# Side-chain requirements for a minibinder against an HxlR family regulator

The site on this bacterial HxlR family transcriptional regulator mixes basic and polar side chains with nonpolar patches and a proline-rich loop. A binder has to cover the nonpolar surface while leaving nearby charges paired or solvated.

Target sequence: MKRMPTSCPAEITLHVIGERWKVVIPWFLLQKTMRFSDLLHSMNGITQKMLTQQLKELERDRIVHRTVYPQVPPKVEYSLTPLGRSLEPIVEAMHRWGD

Starting minibinder, 94 residues: DNYRYSSGYIKDPDDDDVLISIEMFISKDNDEDEDTVKVSVLFGLIDLNDDDGTPYIIDSYTAEVPRSLITFDGDKFDLSEDVLKKIDDEYLNQ

Structure prediction before any mutation:
């Protein structure tokens, strides 16, 4: 559900990635497919609750894909969708500027 | 059917309103004479403030647990809370 009146198209982008973790998570997932624990241990200051919420929101926004492998026990992995991967130039530019 | 089951919960050390569910499975095909048992472990996050209440599956793995630390009761089994916390700490904090 998109309900964003905008005076600039960049505001649509900010709606999706205008929060700290909404950029950081895709940056790690650009590197490889990761499990929840991989992401949790890679990011300073995020809690399990916050990471869960961020992943749910990124999945809702079709940026992240959650794969559940049907085995015992089930394996869960996170990756970028094609839409999420299309953010690469933006995410990489933000990373380079902050270096 | 082919599994014995156990479940448990531990509190998230960072948030009083978050529980980590631990669902565990032991195959009935396990060798009953071995000193360790392979336990399949499934972690879920439960936010007590969330309307949904359904555990969000976050991760899984297989643990080797000494048989002496497992209490079997038919198709169920128990692990002590200390063992459950060790499993959670070893997996999520590694």
């Amino acid at each position: 559900m998109k309900r964003m009146p905008t005076s600039c198209p960049a505001e649509i982008t900010l709606h999706v990635i205008g929060e700290r973790w909404k950029v950081v998570i895709p940056w790690f997932l650009l590197q490889k497919t990761m499990r929840f624990s991989d992401l949790l241990h890679s990011m300073n200051g995020i809690t399990q609750k916050m990471l869960t919420q961020q992943l749910k929101e990124l999945e809702r926004d079709r940026i992240v894909h959650r794969t559940v492998y049907p085995q015992v026990p089930p394996k869960v992995e996170y990756s970028l969708t094609p839409l999420g991967r299309s953010l690469e130039p933006i995410v990489e530019a933000m990373h380079r500027w902050g270096d | 059917d082919n599994y014995r089951y156990s479940s448990g919960y531990i509190k998230d050390p960072d948030d009083d309103d978050v529980l980590i569910s631990i669902e565990m499975f032991i195959s009935k095909d396990n060798d009953e004479d071995e000193d360790t048992v392979k336990v399949s472990v499934l972690f879920g996050l439960i936010d007590l403030n969330d309307d949904d209440g359904t555990p969000y599956i976050i991760d899984s793995y297989t643990a080797e647990v000494p048989r002496s630390l497992i209490t079997f009761d038919g198709d169920k089994f128990d692990l002590s809370e200390d063992v459950l916390k060790k499993i959670d700490d070893e997996y999520l904090n590694q």

All structures and binding outcomes here are computed rather than measured. Each mutant is made from the running best and compared with it.

## 1. Y56W

Binder Tyr56, in strand 4, lies against target Thr52, Lys56 and Arg66 and hydrogen-bonds to Arg66 and Tyr78. With Y56W, the binder is predicted to bind more weakly than the starting design. No reliable pose emerges, so contacts cannot explain the loss.

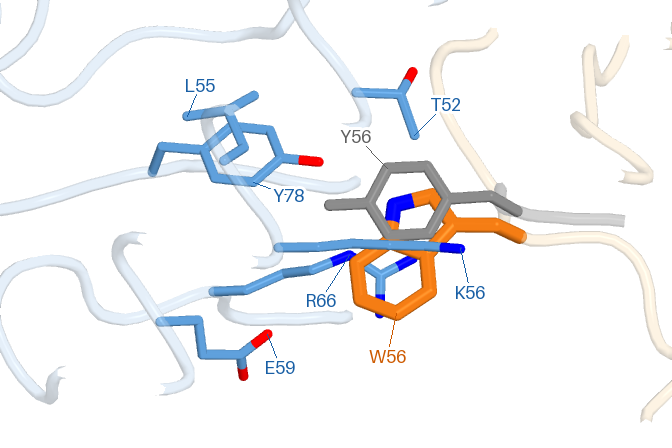
Y56W with target Thr52, Lys56, Arg66 and Tyr78, showing the old side chain in gray, the new in orange and the target's residues in blue. These views use one predicted model apiece and draw its polar contacts as dashes; the text counts only contacts that most of the models share.

## 2. I57P

Binder Ile57, in strand 4, touches target Val76 and makes a backbone hydrogen bond to target Arg66. Predicted affinity for the I57P mutant goes up, and the substitution is carried forward.

Proline keeps the backbone bond but leaves Val76. Binder Phe25 now meets target Pro74, binder Asp59 meets target Phe36, and target Tyr78 bonds to the backbone of binder Ile58 instead of Tyr56. Proline may restrain the strand in a shape that seats its neighbors better.

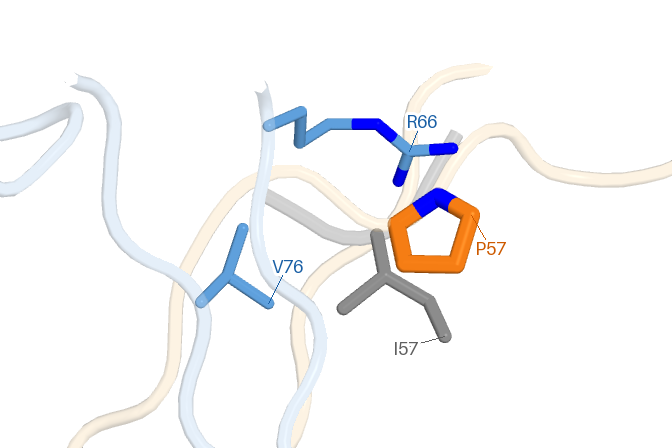
I57P with target Arg66 and Val76.

## 3. Y56W and D89E

Binder Tyr56 retains its packing and now hydrogen-bonds to target Glu59 and Arg66, while Asp89, in the binder's helix, has no lasting target contact. Together, Y56W and D89E seem favorable to predicted binding, and both are kept.

Trp56 gives up those hydrogen bonds but extends the packing to target Leu55 and Tyr78, plausibly because indole covers more surface. Glu89 makes no persistent contact. Since Y56W alone is unfavorable in the starting design, its effect may depend on Pro57, Glu89 or both.

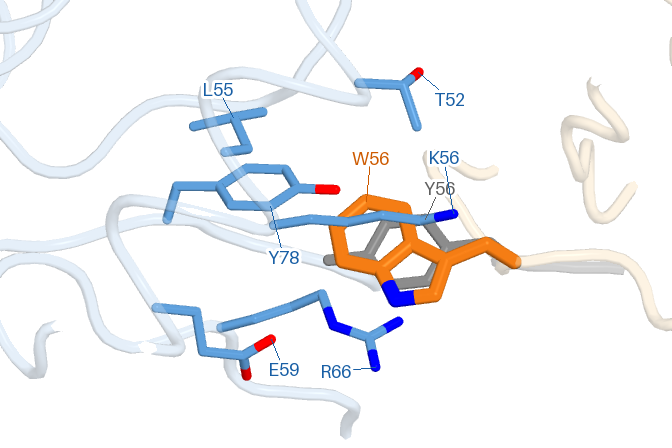
Y56W with target Thr52, Leu55, Lys56, Glu59, Arg66 and Tyr78.

## 4. Y3L

Binder Tyr3, in strand 1, rests on Val72 in the target's proline-rich loop. After Y3L, modelled affinity is lower. Leucine still reaches Val72, although binder Asp59 stops packing against target Arg35. The contacts offer no clear explanation.

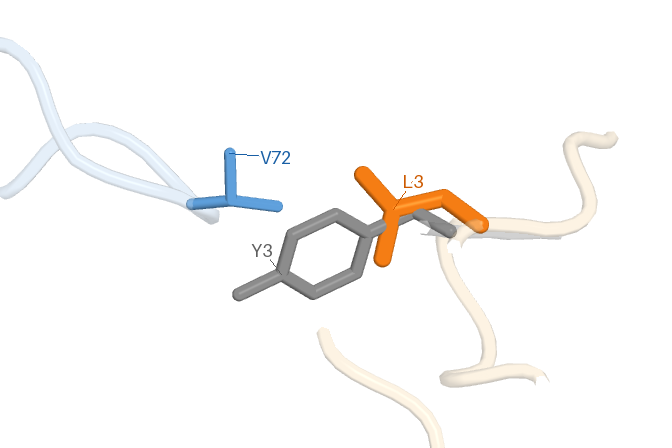
Y3L with target Val72.

## 5. Y5F and W56Y

Binder Tyr5, in strand 1, has no stable target contact, whereas Trp56 covers target Thr52, Leu55, Lys56, Arg66 and Tyr78. Modelling suggests that Y5F with W56Y hinders recognition of the target.

Phe5 stays out of the interface. Tyr56 bonds to target Glu59 but loses Leu55 and Tyr78. Reduced coverage is a plausible cause, though this mutant does not separate the substitutions.

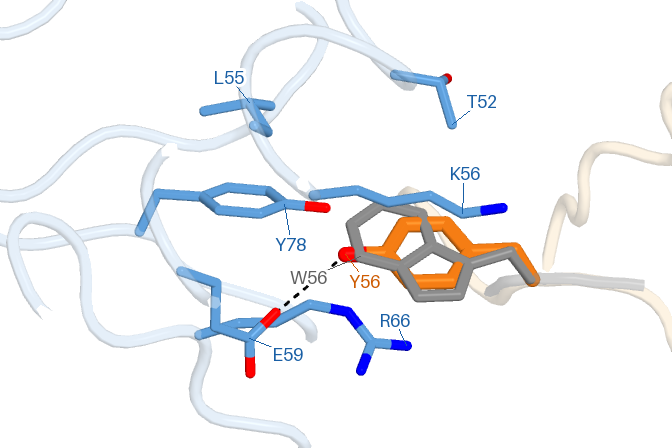
W56Y with target Leu55, Glu59, Arg66 and Tyr78.

## 6. D59Y

Binder Asp59, in strand 4, sits against target Arg35 and Phe36, forms a salt bridge with Arg35, and hydrogen-bonds to the side chain and backbone of Ser37. The D59Y mutant shows a large loss of predicted affinity.

Tyrosine finds no steady partner and the pose shifts. New contacts form elsewhere, but binder Pro57 and Ile58 lose their backbone bonds to the target. The compact carboxylate probably anchors the strand in a way that a bulky neutral ring cannot.

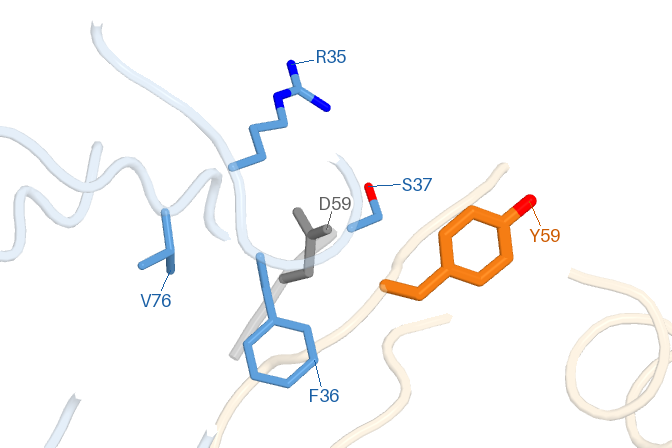
D59Y with target Arg35, Phe36, Ser37 and Val76.

## 7. L92F

Leu92, in the binder's helix, touches target Gln48 and bonds through its backbone to target His41. The L92F mutant is expected to bind much more weakly than the running best.

Phenylalanine keeps the Gln48 contact, but the His41 bond disappears, as does a bond from binder Gln94 to target Ser37. The larger ring may displace the end of the helix.

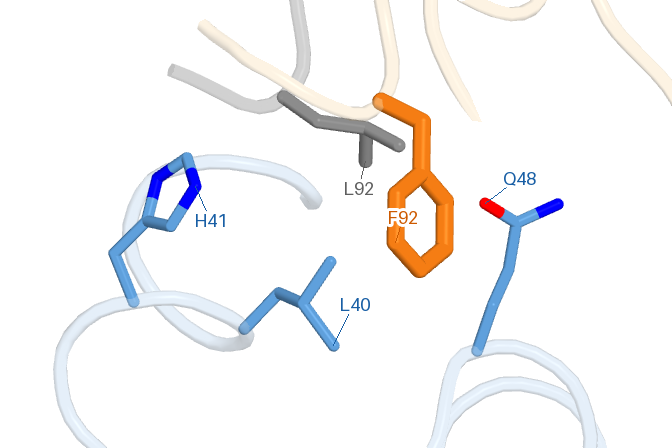
L92F with target Leu40, His41 and Gln48.

## 8. S40N and Q94M

Binder Ser40, in strand 3, contacts target Pro73, and the binder's terminal Gln94 hydrogen-bonds to target Ser37. Predicted affinity falls sharply with S40N and Q94M.

Asn40 still meets Pro73, while Met94 exchanges the Ser37 bond for a backbone bond to target His41. Binder Ser60 also loses its bond to target Pro74. Either crowding at position 40 or removal of the terminal side-chain amide could be responsible.

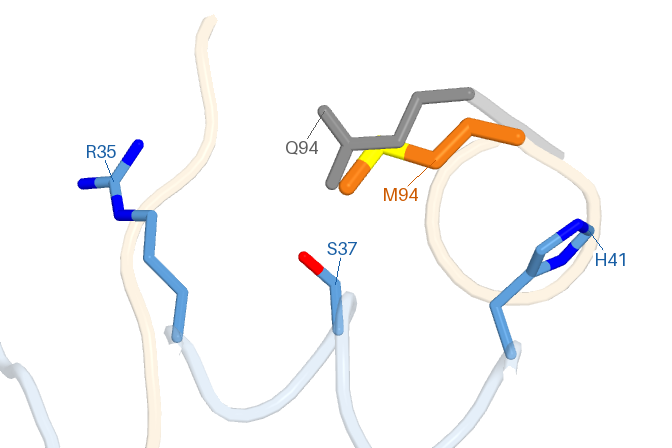
Q94M with target Arg35, Ser37 and His41.

## 9. L45N

Binder Leu45, in strand 3, lies against Gln48 and Thr52 on a target helix. In the running best, L45N appears strongly unfavorable to predicted binding.

Asparagine keeps Thr52 and bonds to target Lys56 but leaves Gln48. Target Lys49 also loses its packing with binder Val18 and its salt bridge with binder Asp47. The new hydrogen bond apparently cannot replace leucine's nonpolar fit.

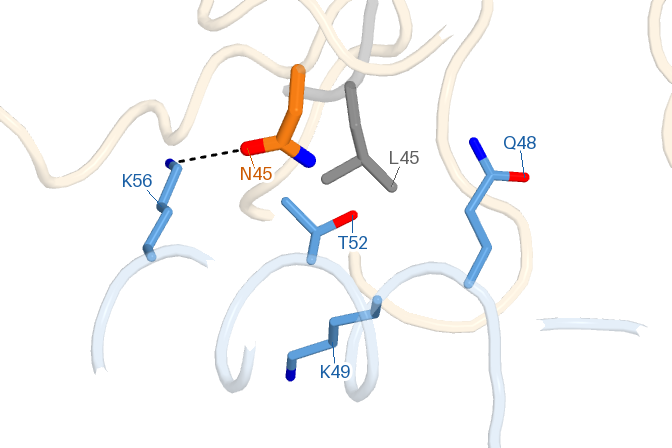
L45N with target Gln48, Lys49, Thr52 and Lys56.

## 10. L42A

Binder Leu42, in strand 3, presses against target Pro74. After L42A, computed affinity is much lower. The complex cannot be modelled with confidence, but alanine is plausibly too short to cover the proline ring.

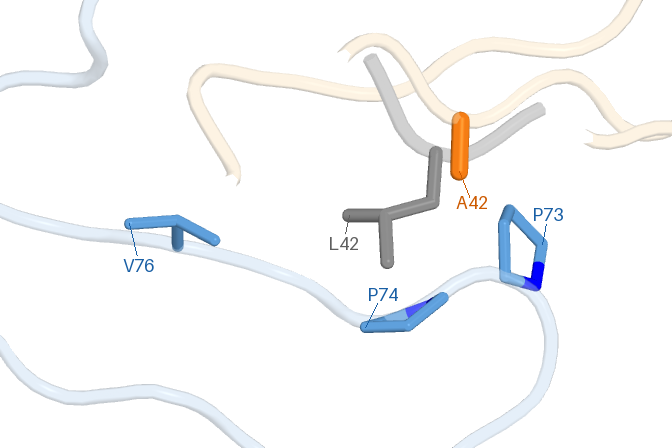
L42A with target Pro73, Pro74 and Val76.

## 11. V83T

Val83, in the binder's helix, has no sustained contact with the target. The model suggests that V83T impairs recognition. Threonine likewise makes none, and binder Ser60 loses its bond to target Pro74. An indirect effect on the binder's own packing is possible, but the contacts do not establish it.

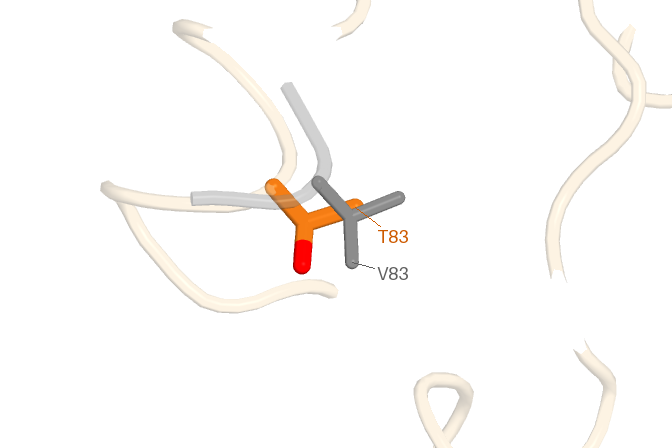
V83T, with no target residue near enough to be drawn.

## 12. S60A

Binder Ser60, in strand 4, bonds through its backbone to target Arg35 and through its hydroxyl to the backbone of target Pro74. S60A gives a gain in predicted affinity and joins the running best.

Alanine preserves the Arg35 bond and packs against Pro74. A methyl group may suit this nonpolar neighbor better than a hydroxyl, which must shed water to form its bond.

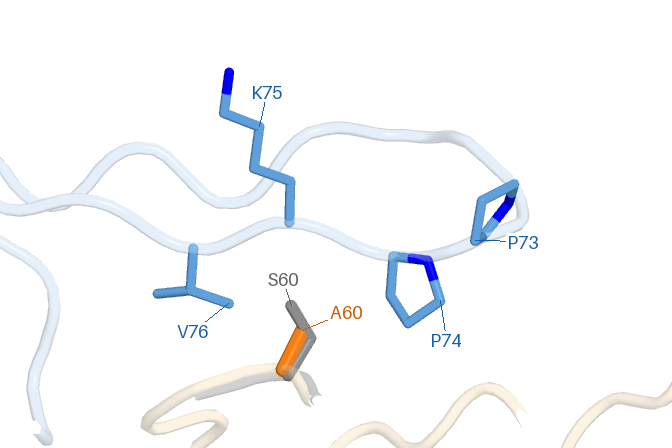
S60A with target Pro73, Pro74, Lys75 and Val76.

## 13. Y3I

Binder Tyr3 now both touches target Val72 and hydrogen-bonds to its backbone. The Y3I mutant is predicted to bind about as strongly as the running best, and Tyr3 is retained.

Isoleucine keeps the packing without the bond, suggesting that the bond is dispensable. Its β-branched shape suits strands, which may explain why it is tolerated where leucine fares worse.

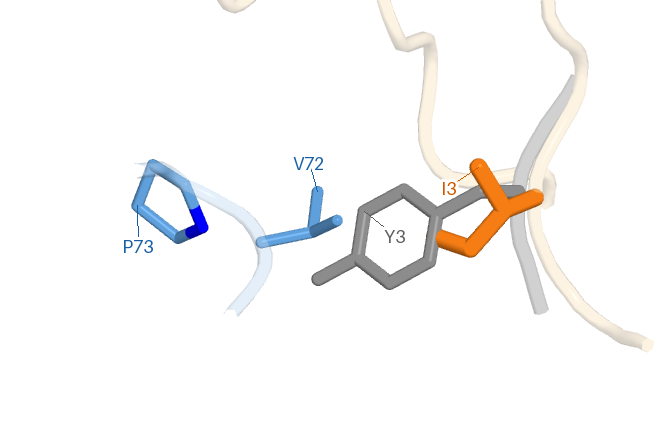
Y3I with target Val72 and Pro73.

## 14. Y3A and Q94L

Binder Tyr3 engages target Val72, and binder Gln94 now hydrogen-bonds to target Arg35 and Ser37. With Y3A and Q94L, predicted affinity drops steeply.

Ala3 loses hold of the target, and Leu94 only grazes target His41. Lost loop packing and lost polar bonds could both contribute, and neither substitution is tested alone.

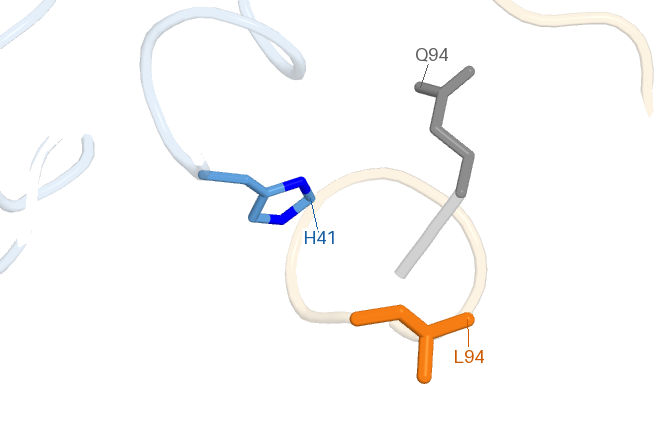
Q94L with target His41, the old binder overlaid on the new pose.

## 15. W56Y

Binder Trp56 spans target Thr52, Leu55, Lys56, Arg66 and Tyr78. On its own, W56Y appears highly unfavorable to modelled binding.

Tyrosine hydrogen-bonds to target Glu59 and Arg66 but no longer reaches Leu55 or Tyr78. This isolates the advantage of tryptophan in the present background, where broad packing seems to outweigh those bonds.

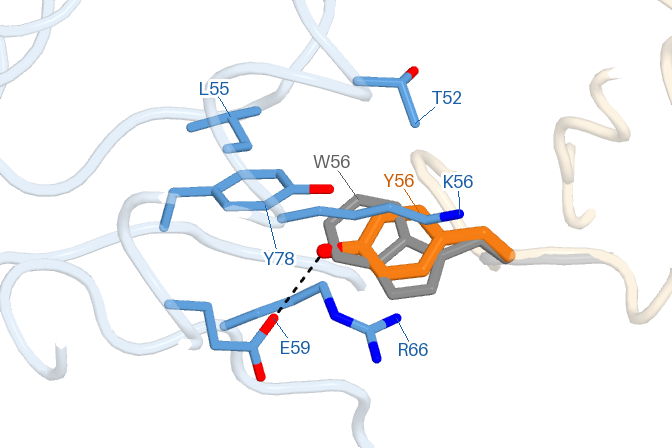
W56Y with target Thr52, Leu55, Lys56, Glu59, Arg66 and Tyr78.

## 16. D15T and W56E

Asp15, in a binder loop, forms a salt bridge with target Lys49, and binder Trp56 covers the patch around target Leu55 and Tyr78. After D15T and W56E, expected affinity is far lower.

No dependable pose results. Threonine cannot form the salt bridge and glutamate lacks the indole's surface, so either substitution may contribute.

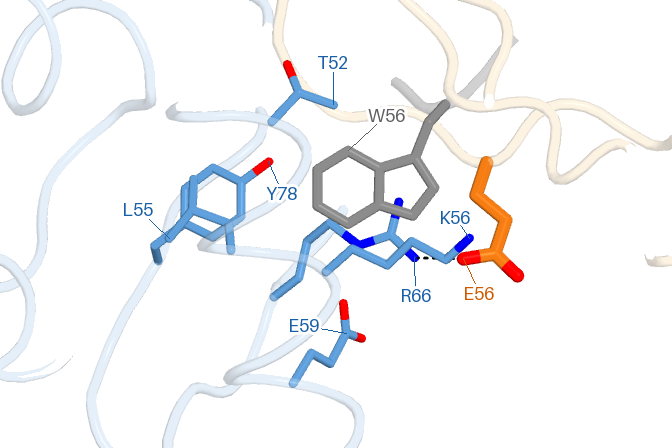
W56E with target Thr52, Leu55, Lys56, Glu59, Arg66 and Tyr78.

## The best design and what the target favors

The best design is mutant 12, which carries Y56W, I57P, S60A and D89E. It is predicted to bind far better than the starting design, with a confidently modelled interface.

Final sequence: DNYRYSSGYIKDPDDDDVLISIEMFISKDNDEDEDTVKVSVLFGLIDLNDDDGTPWPIDAYTAEVPRSLITFDGDKFDLSEDVLKKIDEEYLNQ

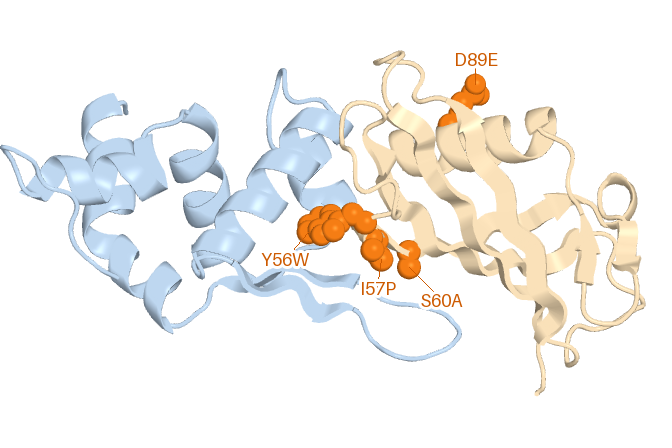
The whole final complex, with the target pale blue, the binder pale orange and side chains that differ from the start as orange spheres.

The predictions favor an interface centered on binder strand 4. Tryptophan at position 56 covers the patch around target Leu55 and Tyr78, a benefit seen only with binder Pro57 and Glu89 present. Proline at 57 keeps a backbone bond to target Arg66, aspartate at 59 pairs with target Arg35 and Ser37, and alanine at 60 offers a small nonpolar face to target Pro74.

Around this strand, the predictions favor leucines at binder positions 42, against target Pro74, and 45 and 92, against target Gln48. Tyrosine or isoleucine suits position 3, against target Val72. Binder Asp15 and Gln94 supply polar contacts that seem worth keeping, although each is changed only alongside another substitution.

In the binder, the predictions argue against an aromatic ring at 59 or 92, a shortened side chain at 42, a polar one at 45 or 83, and leucine at 3. At positions 45 and 60, and at 56 in the improved design, they prefer nonpolar packing to a side-chain hydrogen bond.